# Mutating a nanobody against an HhH-GPD domain-containing protein

The target is an HhH-GPD domain-containing protein from Candidatus Bathyarchaeota.

Target sequence: MKARKKPNEALDRILSIYPRRWTPNREDPFKALIRTILSQNTNWRNEDKAYRRLEEAISVTPNTISAASFTDIADAIHPAGMYNQRSTIIKEVTKKVLALYDGDLTQVLSKPYPEAREELMKLPGVGKKTADVVLLFNAGKLVLPVDRHIARISKRLGLVPSNADYDTIRLTIEGGTAPENYMDAHIKLIQFGRDVCRAIKPRCGICPISDLCSFPTEAVRNKKSPNETESSLKRRKRAE

Starting nanobody, numbered sequentially along the chain: EVQLVESGGGLVQAGGSLRLSCVASGITVEDAFLAWYRQPPGNERDWVATIWRDFTNYADSVKGRFTVSRDNAKNTLYLQMNSLEPEDTATYYCWDLPNDIWGQGTLVTVSS

Structure prediction before any mutation:
């Protein structure tokens, strides 16, 4: 299925920056699904705060979420932002989980990938990334979910074309990463995208993989002769 | 828990030198991804220097004048600043990238 390739040197360096290995989330699959929905376009502190508030106020099970009022859910998840839209999604996902699976995601998660992903994607608000996160972290499937940070890093490094779709990026990153490291890689690549390879004002000066990356090379190569003015170089550096 | 404590800032004449220290606890400086940043008065934090294993890099504005180094026995990161200019006036911070921990900063004032 997946092509067997040697680990990519740039990816290995990124993983080495972050010596702490994240512990997999062992929570109930429904709780993990709700947490993953809350993580969409939200920083981890606000996601964690919103999830804890929801768990404390309502308890996160299919039955308790189904019984809860929209207002109670929206108030609880307020720290995550977009709380009205997300409350609607959470209620609708919960209805579907009850209707389709009697509140139990275990049989879906036991199916082979890609069937498991297709089943999860029938749920409202569950796209490829959300499904793959649940499948990796809760079902142990060897799939490396692609978040917007991972997509940006992959494109800037030149590992994929700038117009690559989700699965092209996923398969490429999987091919450059040892399968036992997929959880760790997902977490660390996202953190690298937040800390170094940012969407706006990337910190290319601190990037230890700049020798393997075409994105910052033009800035360095444009510094040529003693004739080049220092102000133009400083202006380009300061833009990072 | 990771803690970073900068010291060595002060008032210095243009052309002078200072060495800043960043004493770390909760991490091993030898293996850590560390950087120096500075915040000039009324401005955003600017990157100064980075060190990780054999990798070092410097902002163009400080290349040739500043040197980042570490003393593994003292678990301390250093910034040697030579040929100081008034534009180097700032609060200097060390940063531990993996844990996203900043020190409290040390003020450097370069008088003309």
């Amino acid at each position: 299925m997946k092509a067997r390739k040697k680990p990519n040197e740039a990816l290995d360096r990124i993983l080495s920056i972050y010596p702490r290995r994240w512990t997999p989330n062992r929570e109930d699959p429904f709780k993990a699904l709700i947490r993953t929905i809350l993580s969409q376009n939200t920083n981890w502190r606000n996601e964690d705060k919103a999830y804890r508030r929801l768990e404390e106020a309502i308890s996160v099970t299919p039955n308790t979420i189904s019984a809860a009022s929209f207002t109670d859910i929206a108030d609880a998840i307020h720290p995550a932002g977009m709380y009205n839209q997300r409350s609607t999604i959470i209620k609708e996902v919960t209805k579907k989980v009850l209707a389709l699976y009697d509140g139990d995601l275990t049989q879906v998660l036991s199916k082979p990938y890609p069937e498991a992903r297709e089943e999860l994607m029938k749920l409202p608000g569950v796209g490829k990334k959300t499904a793959d996160v649940v499948l990796l972290f809760n079902a142990g499937k060897l799939v490396l979910p692609v978040d917007r940070h991972i997509a940006r890093i992959s494109k800037r490094l030149g590992l994929v074309p700038s117009n690559a779709d989700y699965d092209t990026i996923r398969l490429t990153i999987e091919g450059g990463t040892a399968p036992e490291n997929y959880m760790d890689a997902h977490i660390k690549l996202i953190q690298f995208g937040r800390d170094v390879c940012r969407a706006i004002k990337p910190r290319c000066g601190i990037c230890p993989i700049s020798d393997l990356c075409s994105f910052p090379t033009e800035a360095v190569r444009n510094k040529k002769s003693p004739n080049e003015t220092e102000s133009s170089l400083k202006r380009r550096k300061r833009a990072e | 828990e990771v803690q970073l404590v900068e010291s060595g800032g002060g008032l210095v004449q243009a052309g002078g030198s200072l060495r800043l220290s960043c004493v770390a606890s909760g991490i091993t400086v030898e293996d850590a991804f560390l950087a120096w940043y500075r915040q000039p008065p009324g401005n955003e934090r600017d990157w100064v220097a980075t060190i990780w294993r054999d990798f070092t890099n410097y902002a163009d504005s400080v290349k040739g004048r500043f040197t980042v180094s570490r003393d593994n026995a003292k678990n301390t990161l250093y910034l040697q600043m030579n040929s100081l200019e008034p534009e180097d006036t700032a609060t200097y911070y060390c940063w531990d990238l993996p844990n996203d921990i900043w020190g409290q900063g040390t003020l450097v004032t370069v008088s003309s």

All structures here are predicted, and every binding outcome is computed from them rather than measured.

## Round 1: Thr50Ser/Leu97Phe

With Thr50Ser/Leu97Phe, the nanobody is predicted to bind much more weakly than the starting design, which remains the template, the best design so far and the basis for new mutations.

In the template, Thr50 in the binder's CDR2 loop rests against target Ile206, while Leu97 in CDR3 meets target Tyr18 and Asp195. Serine removes a methyl group, and phenylalanine adds bulk. The variant cannot be placed reliably on the target, and either change could be responsible.

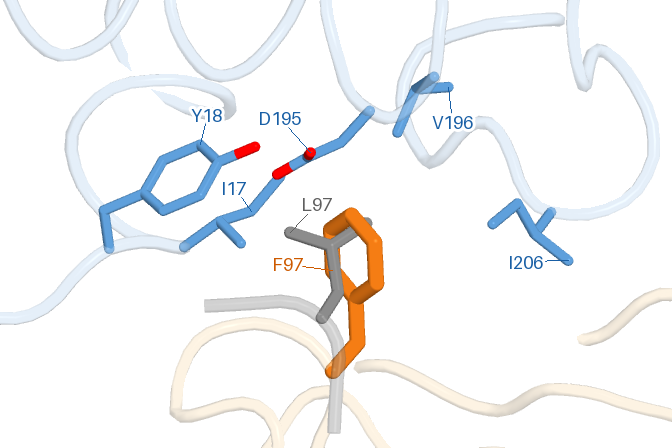
Leu97Phe beside target Tyr18, Asp195 and Ile206, with the old side chain gray, the new one orange and target residues blue. These views use one predicted model apiece and draw its polar contacts as dashes; the text goes by what most predictions agree on, which may be fewer bonds.

## Round 2: Tyr58His/Pro98Val

Tyr58His/Pro98Val is predicted to bind more tightly, and both mutations enter the template.

Binder position 58 in CDR2 makes no consistent contact as either residue. In CDR3, Val98 keeps proline's contacts with target Ile17 and Tyr18 and adds Pro19. A branched side chain on a less constrained backbone may cover this nonpolar patch better, although an indirect effect of His58 cannot be excluded.

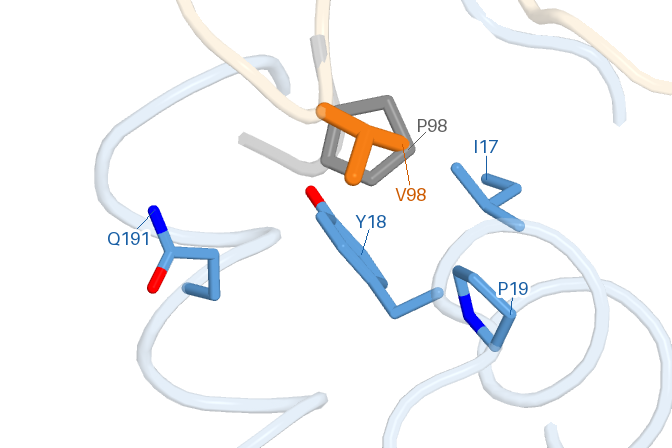
Pro98Val with target Ile17, Tyr18, Pro19 and Gln191.

## Round 3: Thr50Ile/Asn57Ser

The CDR2 pair Thr50Ile/Asn57Ser is predicted to bind far more weakly than the template and is dropped.

Ile50 still touches target Ile206, but binder Phe33 and Phe55 both lose contact with that residue. Asn57 forms a hydrogen bond to the backbone of target Gly205, whereas Ser57 only grazes it. Serine may be too short to make the bond, and isoleucine may disturb the packing nearby.

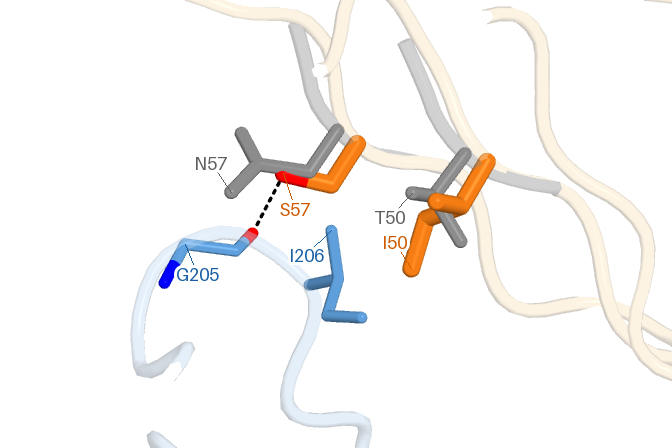
Thr50Ile/Asn57Ser next to target Gly205 and Ile206.

## Round 4: Phe33Tyr/Thr50Lys

Phe33Tyr/Thr50Lys gives a design predicted to bind much more weakly, so the template stands.

Phe33 in the binder's CDR1 lies against target Ile17, Ile206 and Pro208, and Thr50 shares Ile206. The variant has no dependable binding position. A hydroxyl and a long charged chain are plausibly costly to bury among these hydrophobic side chains.

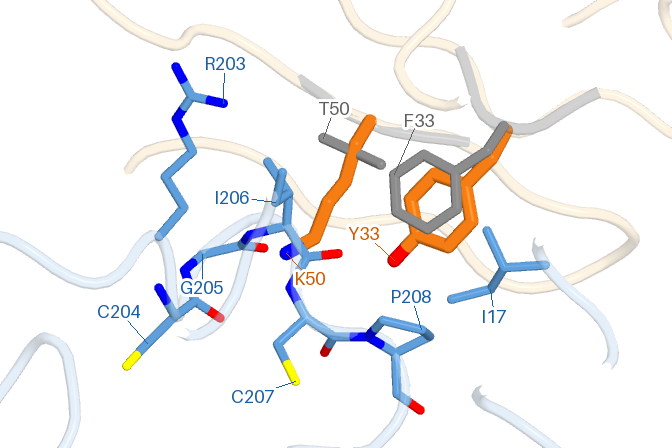
Phe33Tyr/Thr50Lys laid onto the template's pose, near target Ile17, Ile206 and Pro208.

## Round 5: Asn57Ser/Leu97Tyr

Carrying Asn57Ser/Leu97Tyr, the nanobody is predicted to bind far more weakly, and neither mutation is kept.

Serine removes the amide that bonds to target Gly205, while tyrosine puts a large ring where leucine meets target Tyr18 and Asp195. The new contacts are uncertain. Ser57 also appears in round 3, which casts suspicion on it without isolating its effect.

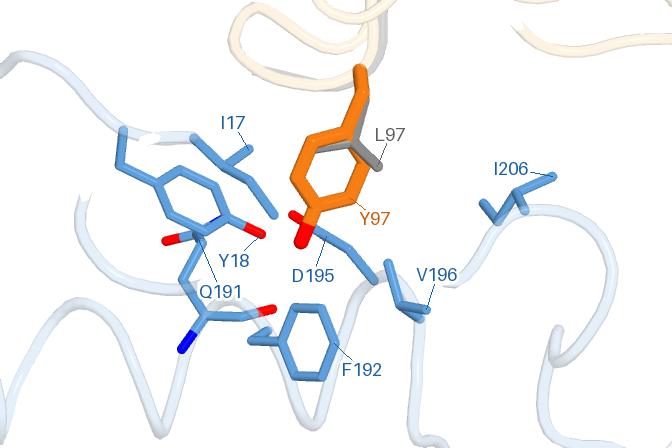
Leu97Tyr overlaid on the template's pose, with target Tyr18, Asp195 and Val196.

## Round 6: Phe55Leu/Asn57Ile

The Phe55Leu/Asn57Ile variant is predicted to bind much more weakly and is set aside.

The template's Phe55, in CDR2, covers target Ile206, Cys207 and Pro208. Leucine offers less surface, and an isoleucine side chain at 57 cannot hydrogen-bond to target Gly205. Either loss could explain why the model finds no convincing arrangement.

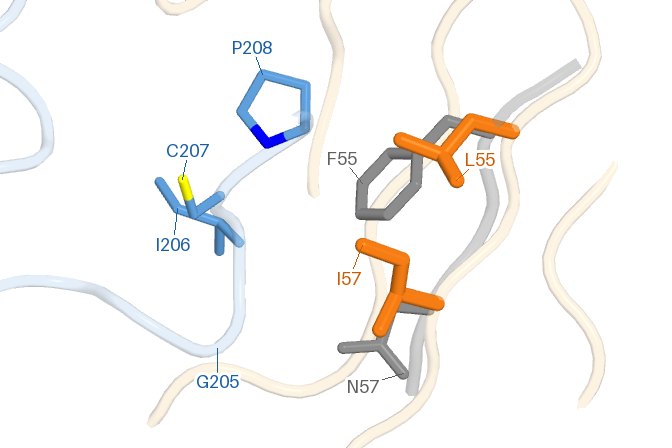
Phe55Leu/Asn57Ile along target Gly205, Ile206, Cys207 and Pro208.

## Round 7: Phe33Tyr/Trp95Pro

After Phe33Tyr/Trp95Pro, the design is predicted to bind far more weakly, leaving the template unchanged.

Trp95 in CDR3 leans on target Ile206. Proline removes that broad ring and may distort the base of the loop, while Tyr33 again brings a hydroxyl to a nonpolar site. These are inferences, since the variant's placement is unresolved.

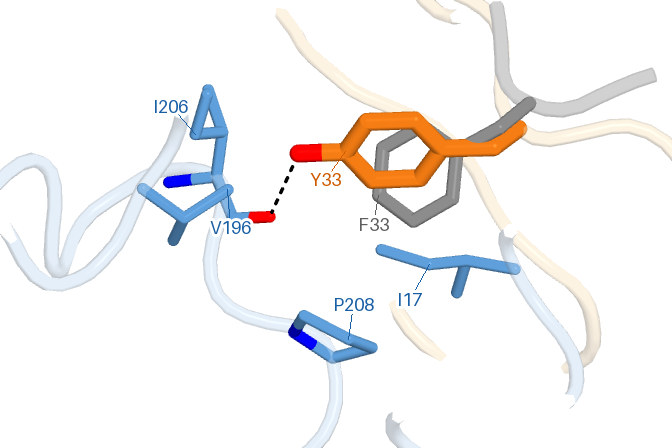
Phe33Tyr among target Ile17, Val196, Ile206 and Pro208.

## Round 8: Leu97Phe/Val98Ile

Leu97Phe/Val98Ile enlarges neighbouring CDR3 residues and is predicted to bind much more weakly. The template stays.

Phe97 keeps target Tyr18 and Asp195 and also reaches Ile17, Val196 and Ile206, while Ile98 touches the same residues as valine. However, the nanobody shifts, and its Phe55 loses target Ile206. Crowding is a possible cause: wider contact at one position need not improve the whole fit.

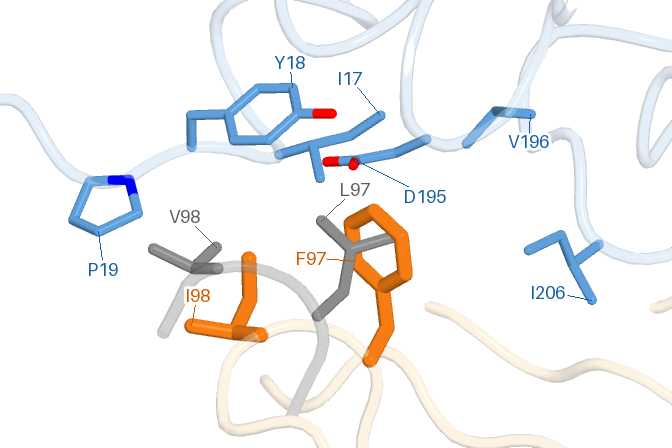
Leu97Phe/Val98Ile with target Ile17, Tyr18, Pro19, Asp195, Val196 and Ile206.

## Round 9: Phe33Leu/Leu97Phe

With Phe33Leu/Leu97Phe, the nanobody is predicted to bind more tightly and becomes the template.

Phe97 again spans target Ile17, Tyr18, Asp195, Val196 and Ile206. Leu33 keeps target Ile17 and Pro208 but gives up Ile206. Elsewhere, binder Thr50 gains a hydrogen bond to the backbone of target Gly205, and Phe55 reaches target Asp211. Binder Trp47 and Phe55 lose target Ile206, and Val98 loses target Ile17.

Phe97 fares poorly in rounds 1 and 8, where Phe33 is present, so the smaller Leu33 may make room for its ring. Neither mutation is tested alone, and the credit belongs to the pair.

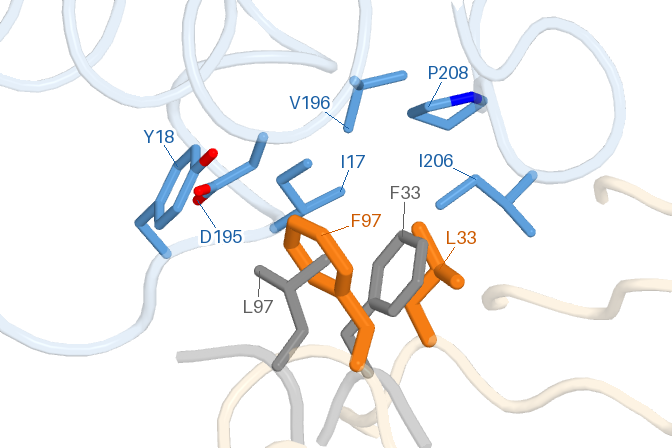
Phe33Leu/Leu97Phe facing target Ile17, Tyr18, Asp195, Val196, Ile206 and Pro208.

## Round 10: Leu33Ser/Phe97Ser

Leu33Ser/Phe97Ser is predicted to bind far more weakly than the new template and is discarded.

Together, Leu33 and Phe97 cover a largely hydrophobic target surface that includes Ile17, Val196, Ile206 and Pro208. Small polar serines probably leave it uncovered, and no well-defined complex emerges.

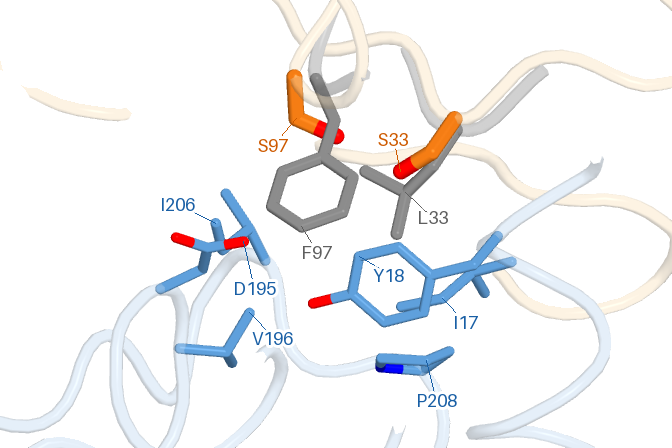
Leu33Ser/Phe97Ser laid onto the template's pose, near target Ile17, Val196, Ile206 and Pro208.

## Round 11: Phe55Lys/Asn57Leu

The design with Phe55Lys/Asn57Leu is predicted to bind much more weakly, so the template holds.

A flexible, charged lysine replaces the ring lying against target Cys207, Pro208 and Asp211, and leucine lacks the amide that bonds to Gly205. Lysine could in principle pair with Asp211, but the modelled complex is too uncertain to support that idea.

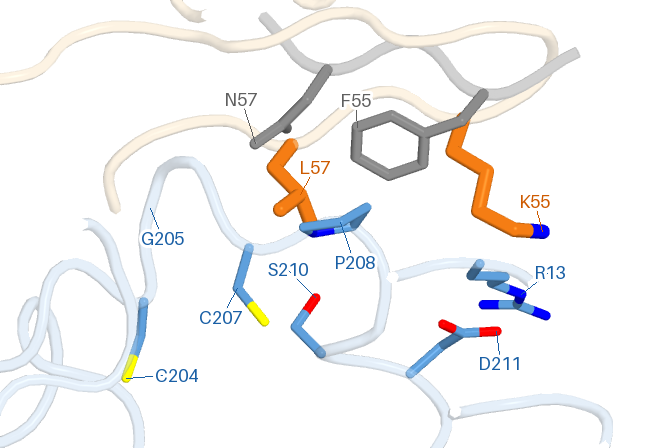
Phe55Lys/Asn57Leu beside target Gly205, Cys207, Pro208 and Asp211.

## Round 12: Leu33Phe/Phe55Ser

Leu33Phe/Phe55Ser yields a nanobody predicted to bind far more weakly, and it is not carried forward.

Restoring Phe33 alongside Phe97 may crowd the area around target Ile17 and Ile206. Ser55 also removes the ring covering target Cys207 and Pro208. The variant's position is unclear, and these effects cannot be separated.

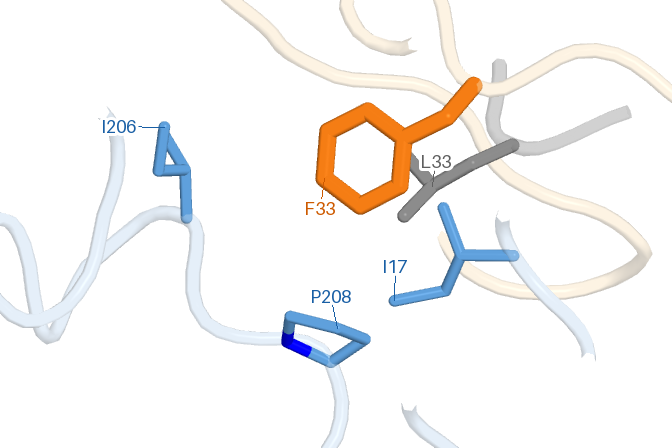
Leu33Phe with target Ile17, Ile206 and Pro208.

## Round 13: Phe55Tyr/Asn57Met

Given Phe55Tyr/Asn57Met, the binder is predicted to bind much more weakly, and the template is retained.

Tyrosine preserves the ring that meets target Pro208, but methionine cannot reproduce asparagine's hydrogen bonding to Gly205. With no trustworthy new contacts to inspect, loss of the amide is a reasonable suspect, though the added hydroxyl may also matter.

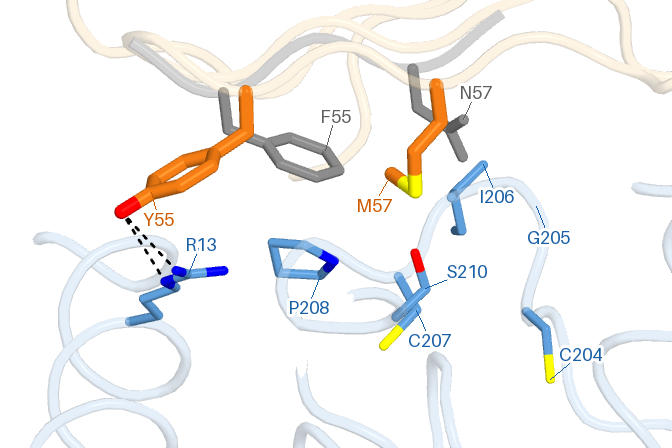
Phe55Tyr/Asn57Met near target Gly205, Ile206, Cys207 and Pro208.

## Round 14: Phe55Tyr/Asn57Asp

Phe55Tyr/Asn57Asp is predicted to bind far more weakly and is dropped.

Aspartate resembles asparagine in shape, but its charged side chain cannot donate a hydrogen bond, which may be what the backbone of target Gly205 requires. No reliable arrangement is found, and Tyr55, shared with round 13, could contribute to both results.

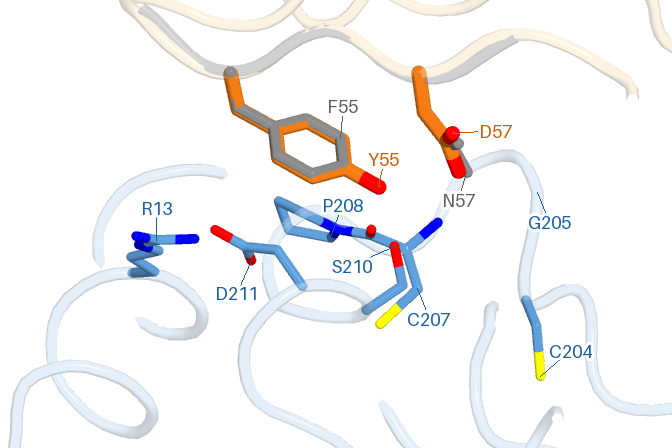
Phe55Tyr/Asn57Asp superimposed on the template's pose, with target Gly205, Pro208 and Asp211.

## Round 15: Thr50Gln/Phe55Ser

With Thr50Gln/Phe55Ser, the design is predicted to bind much more weakly, and the template is unchanged.

Thr50 both bonds to target Gly205 and touches Ile206, a compact fit that the longer glutamine may not match. Ser55 again removes the ring against target Pro208. The prediction does not settle where this variant sits, so the cause remains open.

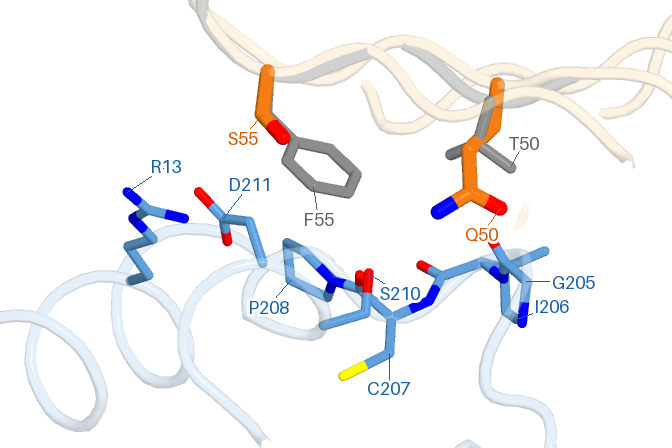
Thr50Gln/Phe55Ser laid onto the template's pose, beside target Gly205, Ile206 and Pro208.

## The design with Phe33Leu/Tyr58His/Leu97Phe/Pro98Val

The best design overall comes from round 9 and includes the mutations of round 2. It is predicted to bind much more tightly than the starting nanobody, with moderate confidence in the modelled interface.

Final sequence: EVQLVESGGGLVQAGGSLRLSCVASGITVEDALLAWYRQPPGNERDWVATIWRDFTNHADSVKGRFTVSRDNAKNTLYLQMNSLEPEDTATYYCWDFVNDIWGQGTLVTVSS

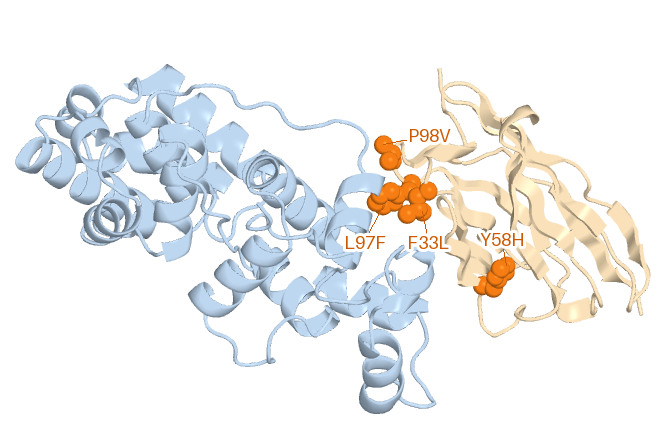
The final complex, with the target pale blue, the binder pale orange and side chains that differ from the start as orange spheres.

## What this target wants from a binder

The predictions favor hydrophobic coverage of target Ile17, Tyr18, Pro19, Val196, Ile206 and Pro208. The binder supplies it with a medium-sized Leu33 paired with an aromatic Phe97, a compact Val98 and a Phe55 ring. Its tryptophans also carry the interface: framework Trp47 at target Gly205, Trp52 at Arg13, Ser16, Ile17 and Pro208, and Trp95 at Arg203 and Ile206. Alternatives to Trp47 and Trp52 are untested.

At the backbone of target Gly205, the predictions favor short hydrogen-bonding side chains, Thr50 and Asn57. Every variant that alters binder position 50, 55 or 57 is predicted to bind much more weakly, although each carries a second mutation. The changes to avoid are therefore replacing those residues, putting polar groups on the hydrophobic patch, placing proline at 95, and enlarging position 97 while a bulky ring remains at 33.